User: The target is a bacterial glutathione S-transferase.

Target sequence: MTKPELFWISGSPPAWRVMLALEVKEIDYISRQLDAAANEHKSADFLNLNPRGQVPVLRVGDAIVRESLAIIAYLDRLQPTPPLLGIDPISTAAIWQWLMDFEHNLCPALATVAQAIFRDRVEDRVDEIAAAIEIVMAEIQQIDSRLSQQQYLYEGSLSATDITFYPSWQWLRRALTKNKIPSARH

Starting minibinder: MKSFKYLYKYFKALIDLYKKLKKANEKEFKEIKEEELKKSKDDEELKEFTEFFLKFFKLYKGF

The predicted pose of the binder on its target:
């Protein structure tokens, strides 16, 4: 089997999702880290892999897969054990409901808050941040309710729900810690 | 992935703090600030979340 190549950028939550999936499935891969400061994700070479200029991208021989959730679905078929996207219609649907709620509601709201902090623009965006915090709190209340009853977001085992949530939450945590204060952007 | 349980331990505290701050008037805000800074002083991560919410809500509400 051709060893997968993962194209990624440091600090990218979607790329981190794919790395976690690869580690959980014990899939060996070639790391292709791009330099965002040098705009390598906008180079002609990378745009030939993904015209959108975004990471992650997984290349396996002639196959090129973009979008972190699509890559996880590819990996789940390539190495079914451990399953990340359920094993039957109900578990698959339940996991995908969480994934879509994360993609449409939680992740954009987290990004709004984290980017404002990283860019030192909280004072300029107060109303937008307040709305984003409300969305974040509503979503984490649902997560807290589930984790009071079980170890993982979906029942008793690790799934794509955990893998998708963890990098986004860690990105917010890094923004809130003073180790990532906006002065570093200068 | 050993730290998932650690990751989630702050959610209840954050939700409770958010609910308090959302409804607080200026007098209540000063009381919440004193109480929550004391509660969080021995946990650096909780302290950072708490300080962010206190600063943000002071700004957002104009206190």
């Amino acid at each position: 089997m051709t060893k997968p190549e993962l194209f990624w950028i440091s600090g990218s939550p979607p790329a981190w999702r794919v790395m976690l999936a690869l580690e959980v499935k014990e899939i060996d891969y070639i790391s292709r880290q791009l330099d965002a400061a040098a705009n390598e994700h906008k180079s002609a070479d990378f745009l030939n892999l993904n015209p959108r200029g975004q990471v992650p991208v997984l290349r396996v021989g002639d196959a090129i897969v973009r979008e972190s959730l699509a890559i996880i679905a590819y990996l789940d078929r390539l190495q079914p054990t451990p399953p990340l996207l359920g094993i039957d219609p109900i578990s698959t649907a339940a996991i995908w409901q969480w994934l879509m709620d994360f993609e449409h509601n939680l992740c954009p709201a987290l990004a709004t808050v984290a980017q404002a902090i990283f860019r030192d623009r909280v004072e300029d965006r107060v109303d937008e941040i307040a709305a984003a915090i409300e969305i974040v709190m509503a979503e984490i209340q649902q997560i807290d309710s589930r984790l009071s009853q079980q170890q993982y977001l979906y029942e008793g085992s690790l799934s794509a729900t955990d893998i998708t949530f963890y990098p986004s939450w860690q990105w917010l945590r890094r923004a809130l810690t003073k180790n990532k204060i906006p002065s570093a952007r200068h | 992935m050993k730290s998932f349980k650690y990751l989630y331990k702050y959610f209840k505290a954050l939700i409770d703090l958010y609910k308090k701050l959302k409804k607080a008037n200026e007098k209540e805000f000063k009381e919440i600030k004193e109480e929550e800074l004391k509660k969080s002083k021995d946990d650096e991560e909780l302290k950072e979340f708490t300080e962010f919410f206190l600063k943000f809500f002071k700004l957002y509400k104009g206190f």

All structures and outcomes here are computational predictions, with no experimental confirmation. What does F49E do to the binder?

Reply: This candidate scores far below its parent, the starting design. The binder's F49 rests against the target's W169, R173 and L176. Glutamate forms a salt bridge with R173 and keeps L176, but loses W169. The bridge probably cannot repay the cost of putting a charge in such hydrophobic surroundings.

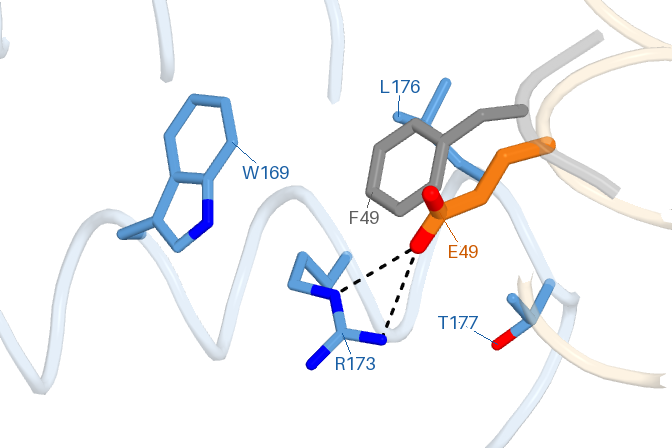
F49E beside the target's W169, R173 and L176, with the old side chain gray, the new one orange and target residues blue. Here and below, any dashes link polar atoms that lie close in one sampled model; the text follows the consensus of the predictions, so the two can differ.

User: What about Y8M+K12R?

Reply: The modelled interaction is essentially unchanged, so the parent stays. In the binder's first helix, methionine keeps the tyrosine's contact with the target's L147 and exchanges F165 for S148. Arginine forms a salt bridge with the target's D144, which lysine only grazes. Both mutations may be neutral, or their effects may cancel.

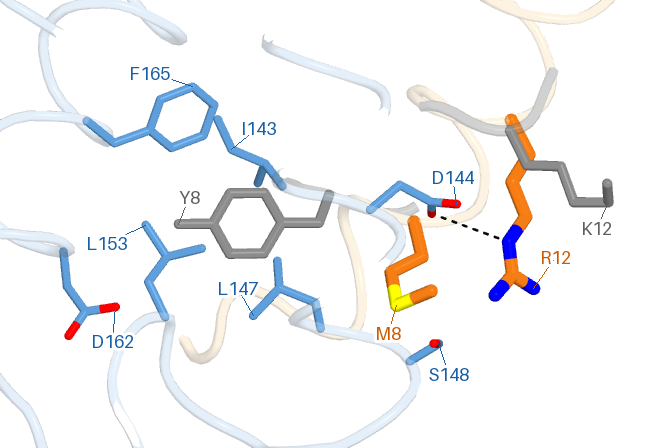
Y8M+K12R with the target's D144, L147, S148 and F165.

User: And F11Y?

Reply: It underperforms in silico and is dropped. The binder's F11 nestles among the target's I140, I143, D144, F165 and W169, and tyrosine loses I140 and D144. The added hydroxyl is probably a poor match for this mostly nonpolar pocket.

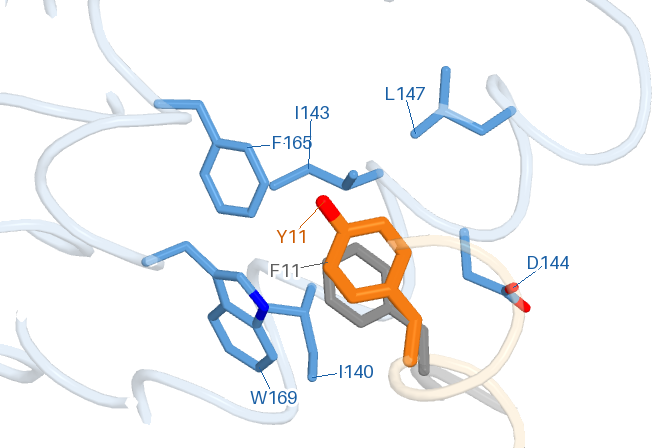
F11Y among the target's I140, I143, D144, F165 and W169.

User: How does M1F fare?

Reply: It is expected to be a much weaker binder than the parent. At the binder's N-terminus, methionine touches the target's L20 and I163. Phenylalanine keeps L20 and reaches L158, D162 and Y166, but gives up I163. A flexible chain may fit here better than a rigid ring.

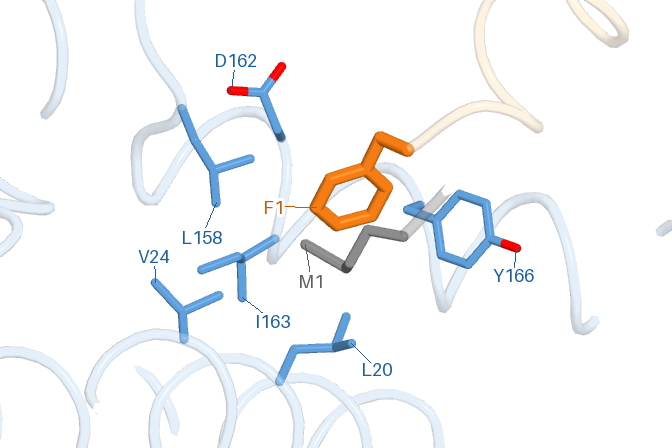
M1F near the target's L20, L158, D162, I163 and Y166.

User: What happens with L14F?

Reply: The modelled interaction gets weaker. The binder's L14 leans on the target's W169, and phenylalanine adds V136, M137 and I140. Elsewhere, the binder's Y6 and Y10 pick up the target's R173, while its F49 loses W169 and R173 and its F53 loses I133. The larger ring may gain its contacts by displacing its neighbours.

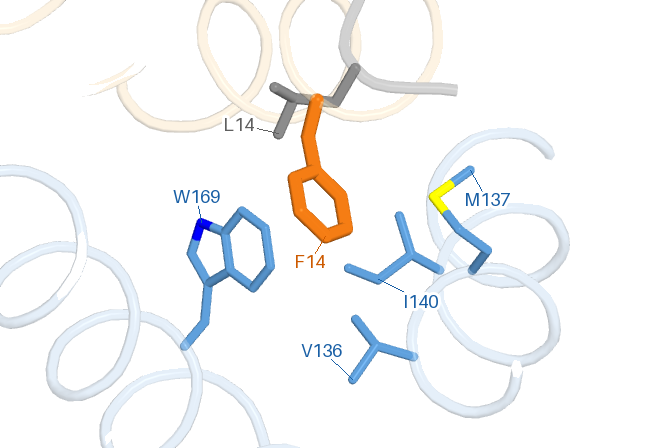
L14F with the target's V136, M137, I140 and W169.

User: What is the effect of Y60F?

Reply: It scores far below the parent. Near the end of the binder's third helix, either ring lies against the target's V126 and A130. The mutation removes only a hydroxyl, with no evident hydrogen bond to the target, so the contacts do not explain the drop.

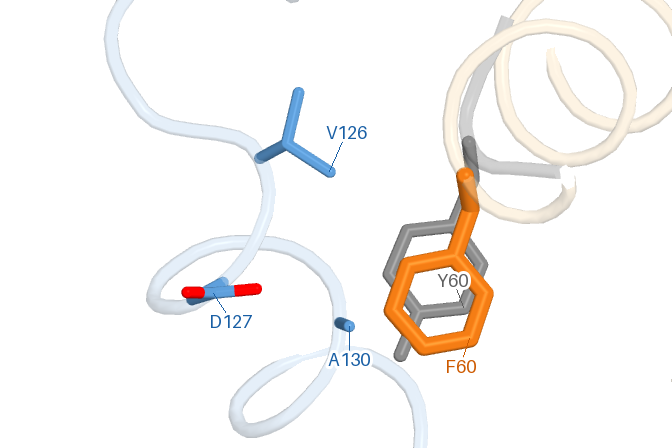
Y60F beside the target's V126, D127 and A130.

User: And I15F?

Reply: This candidate underperforms badly in silico. Isoleucine in the binder's first helix covers the target's I140 and Q141, whereas phenylalanine retains only Q141. The binder's F11 also slips away from the target's D144. Despite a new hydrogen bond from the binder's Y18 to the target's E134, the ring seems too bulky for this spot.

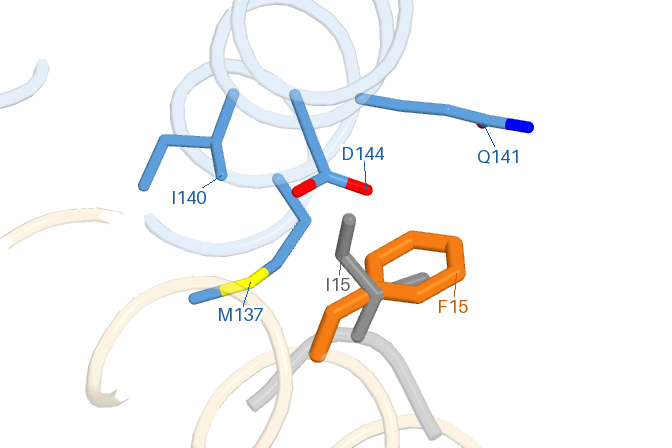
I15F near the target's I140, Q141 and D144.

User: What does M1E+F11Y do?

Reply: The modelled interaction gets much weaker, and the starting design remains the parent. Glutamate leaves the target's hydrophobic L20 and I163 and merely brushes Q151 and Y152. The binder's Y11 stays in its pocket, trading the target's D144 for L147. F11Y is already unfavorable alone, and losing the N-terminal hydrophobic contact plausibly adds to the cost.

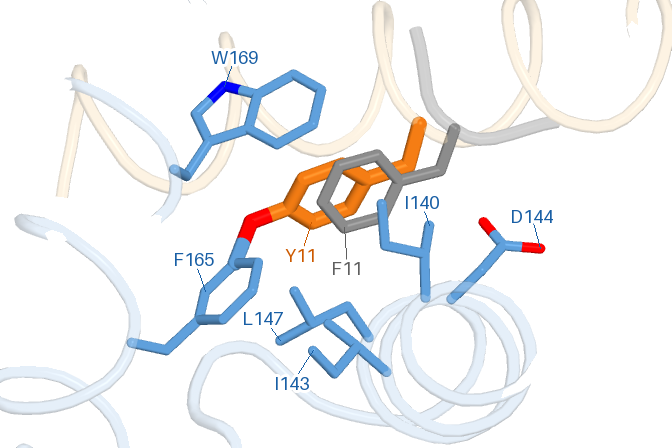
F11Y, from M1E+F11Y, among the target's I140, I143, L147, F165 and W169.

User: How about F52L?

Reply: It scores far below the parent. The binder's F52, in the third helix, spans the target's V113, I117 and L176. With leucine, the prediction cannot place the binder reliably, so no new contacts can be read. The smaller side chain may be unable to fill this hydrophobic patch.

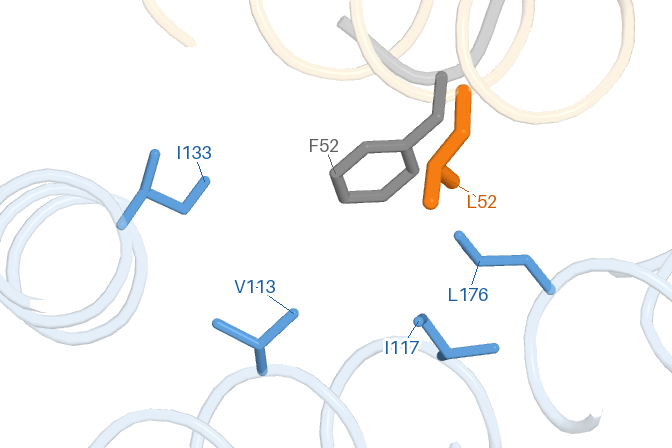
F52L with the target's V113, I117 and L176.

User: What comes of Y18F+E45I?

Reply: It is expected to be a much weaker binder, and it sits differently on the target. In the parent, Y18 meets the target's I133, E134 and M137, and E45 forms a salt bridge with R173. Now F18 lies by the target's L20, L158 and Y166, and I45 finds no consistent partner. Losing the bridge could unsettle the pose, but neither mutation is tested alone.

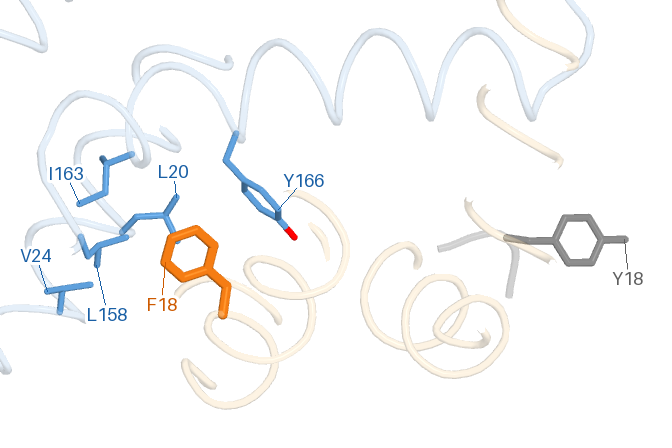
Y18F near the target's L20, L158 and Y166, with the old binder laid onto the new pose.

User: And E48N?

Reply: It outperforms the starting design in silico and becomes the parent. This third-helix residue shifts from the target's T177 to L176, while the binder's F53 loses I133. A shorter, uncharged side chain may sit more comfortably beside leucine, though these contacts explain little of the gain.

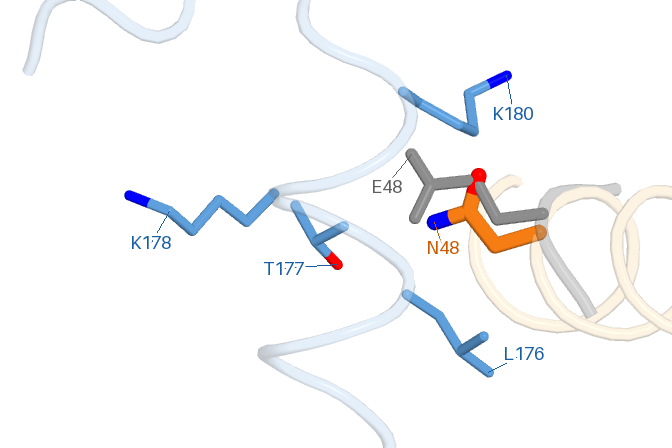
E48N beside the target's L176, T177 and K180.

User: What does F4I do on that parent?

Reply: The modelled interaction gets stronger, so F4I is carried forward with E48N. In the binder's N-terminal loop, phenylalanine touches the target's D162 and Y166. Isoleucine keeps Y166 and exchanges the acidic D162 for the hydrophobic L147, L153 and F165. The binder's S3 also gains a hydrogen bond to the backbone of the target's Q151. The compact side chain seems to let the loop settle closer.

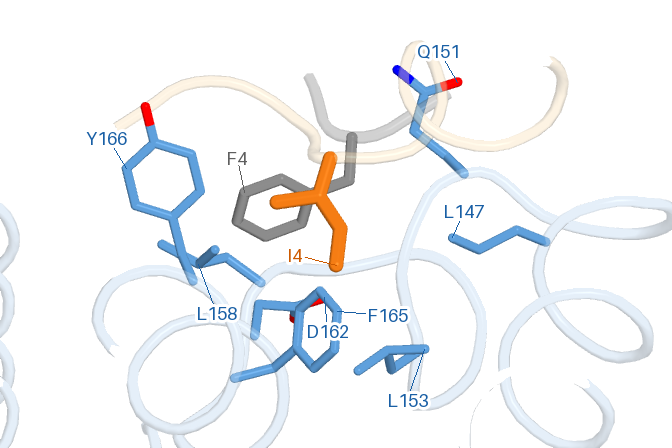
F4I among the target's L147, L153, D162, F165 and Y166.

User: What about K12R alone?

Reply: It scores level with the parent and is not kept. Arginine again turns a glancing contact with the target's D144 into a salt bridge. Meanwhile, the binder's E51 replaces its E44 as the partner of the target's K180. The bridge to D144 may be too exposed to water to add much.

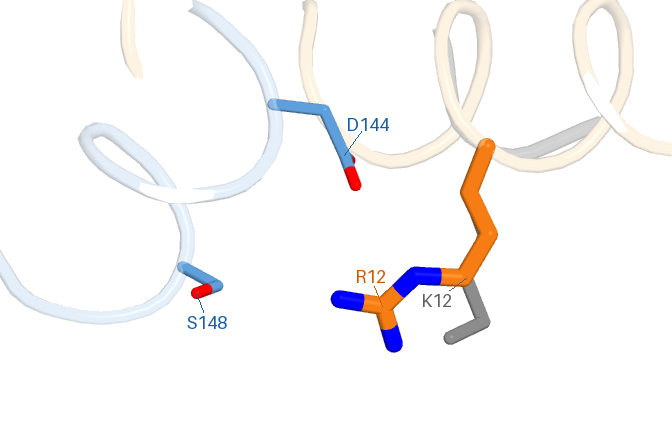
K12R with the target's D144 and S148.

User: How does K5Q compare?

Reply: The modelled interaction holds steady, and the parent stays. At the start of the binder's first helix, lysine and glutamine both hydrogen-bond to the backbone of the target's L147 and Q150 and touch Q151. This suggests that the position can do its job without a positive charge.

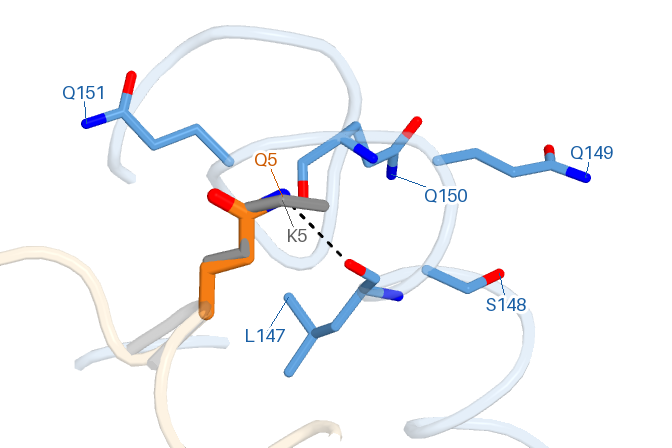
K5Q beside the target's L147, Q150 and Q151.

User: And F11M+L59V?

Reply: The pair underperforms heavily in silico and is dropped. Methionine keeps the same target neighbours as the binder's F11, and valine still meets the target's E123 and V126. However, the binder's I4 loses the target's Y166, and its K5 loses the hydrogen bond to Q150. Smaller side chains may fill these sites less snugly, but the loss cannot be assigned to either one.

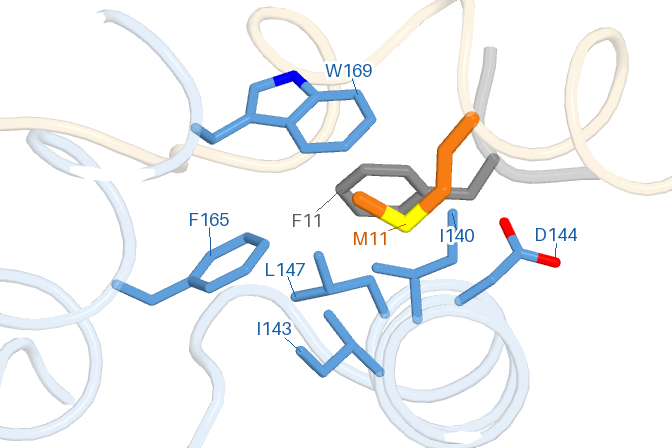
F11M, from F11M+L59V, among the target's I140, I143, D144, F165 and W169.

User: What happens with Y8R+F49A?

Reply: This candidate scores above the parent and replaces it. In the parent, Y8 touches the target's D144 and S148. Arginine forms a salt bridge with D144, hydrogen-bonds to its backbone and lies along L147 and S148. Alanine gives up F49's contacts with the target's W169 and L172 and only skims L176. Arginine's new bonds are a plausible source of the gain, though neither mutation is isolated. The ring at 49 appears dispensable here, which suggests that F49E suffers mainly from its charge.

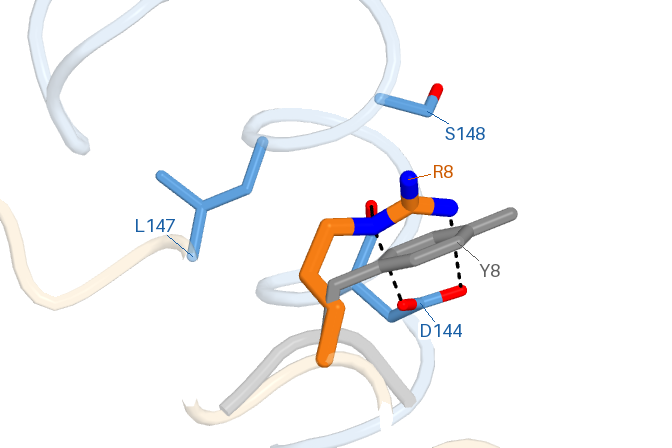
Y8R, from Y8R+F49A, with the target's D144, L147 and S148.

User: Which design is best overall, and what does this target want from a binder?

Reply: The best carries F4I+Y8R+E48N+F49A. It has a confidently predicted interface and is expected to be a much stronger binder than the starting design.

Final sequence: MKSIKYLRKYFKALIDLYKKLKKANEKEFKEIKEEELKKSKDDEELKNATEFFLKFFKLYKGF

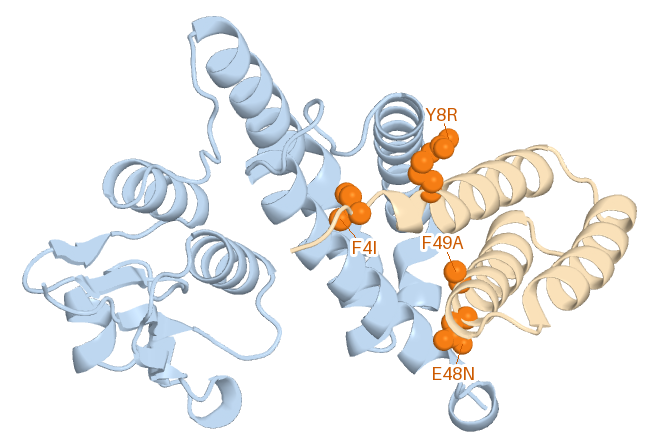
The final complex, with the target pale blue, the binder pale orange and side chains that differ from the start as orange spheres.

The predictions favor well-fitted hydrophobic side chains across the target's helices. At the binder's N-terminus, that means a flexible M1 by the target's L20 and I163, and a compact I4 by L147, L153 and F165. In the first helix, they favor phenylalanine at 11, in the pocket formed by the target's I140, I143, F165 and W169, with aliphatic residues at 14 and 15. In the third, they favor phenylalanine at 52, against the target's V113, I117 and L176, and tyrosine at 60. The binder's F53 and F56 extend this surface around the target's I133, but are never varied.

Polar partners complete the modelled interface: the binder's R8 pairs with the target's D144, K22 with E134, E45 with R173, and N48 with T177. Binder positions 5 and 12 tolerate the conservative swaps tried.

The predictions disfavor rings at binder positions 1, 14 and 15, a hydroxyl at 11, glutamate at 49, leucine at 52 and loss of the hydroxyl at 60. An extra contact or salt bridge seems to help only when the surrounding fit is preserved.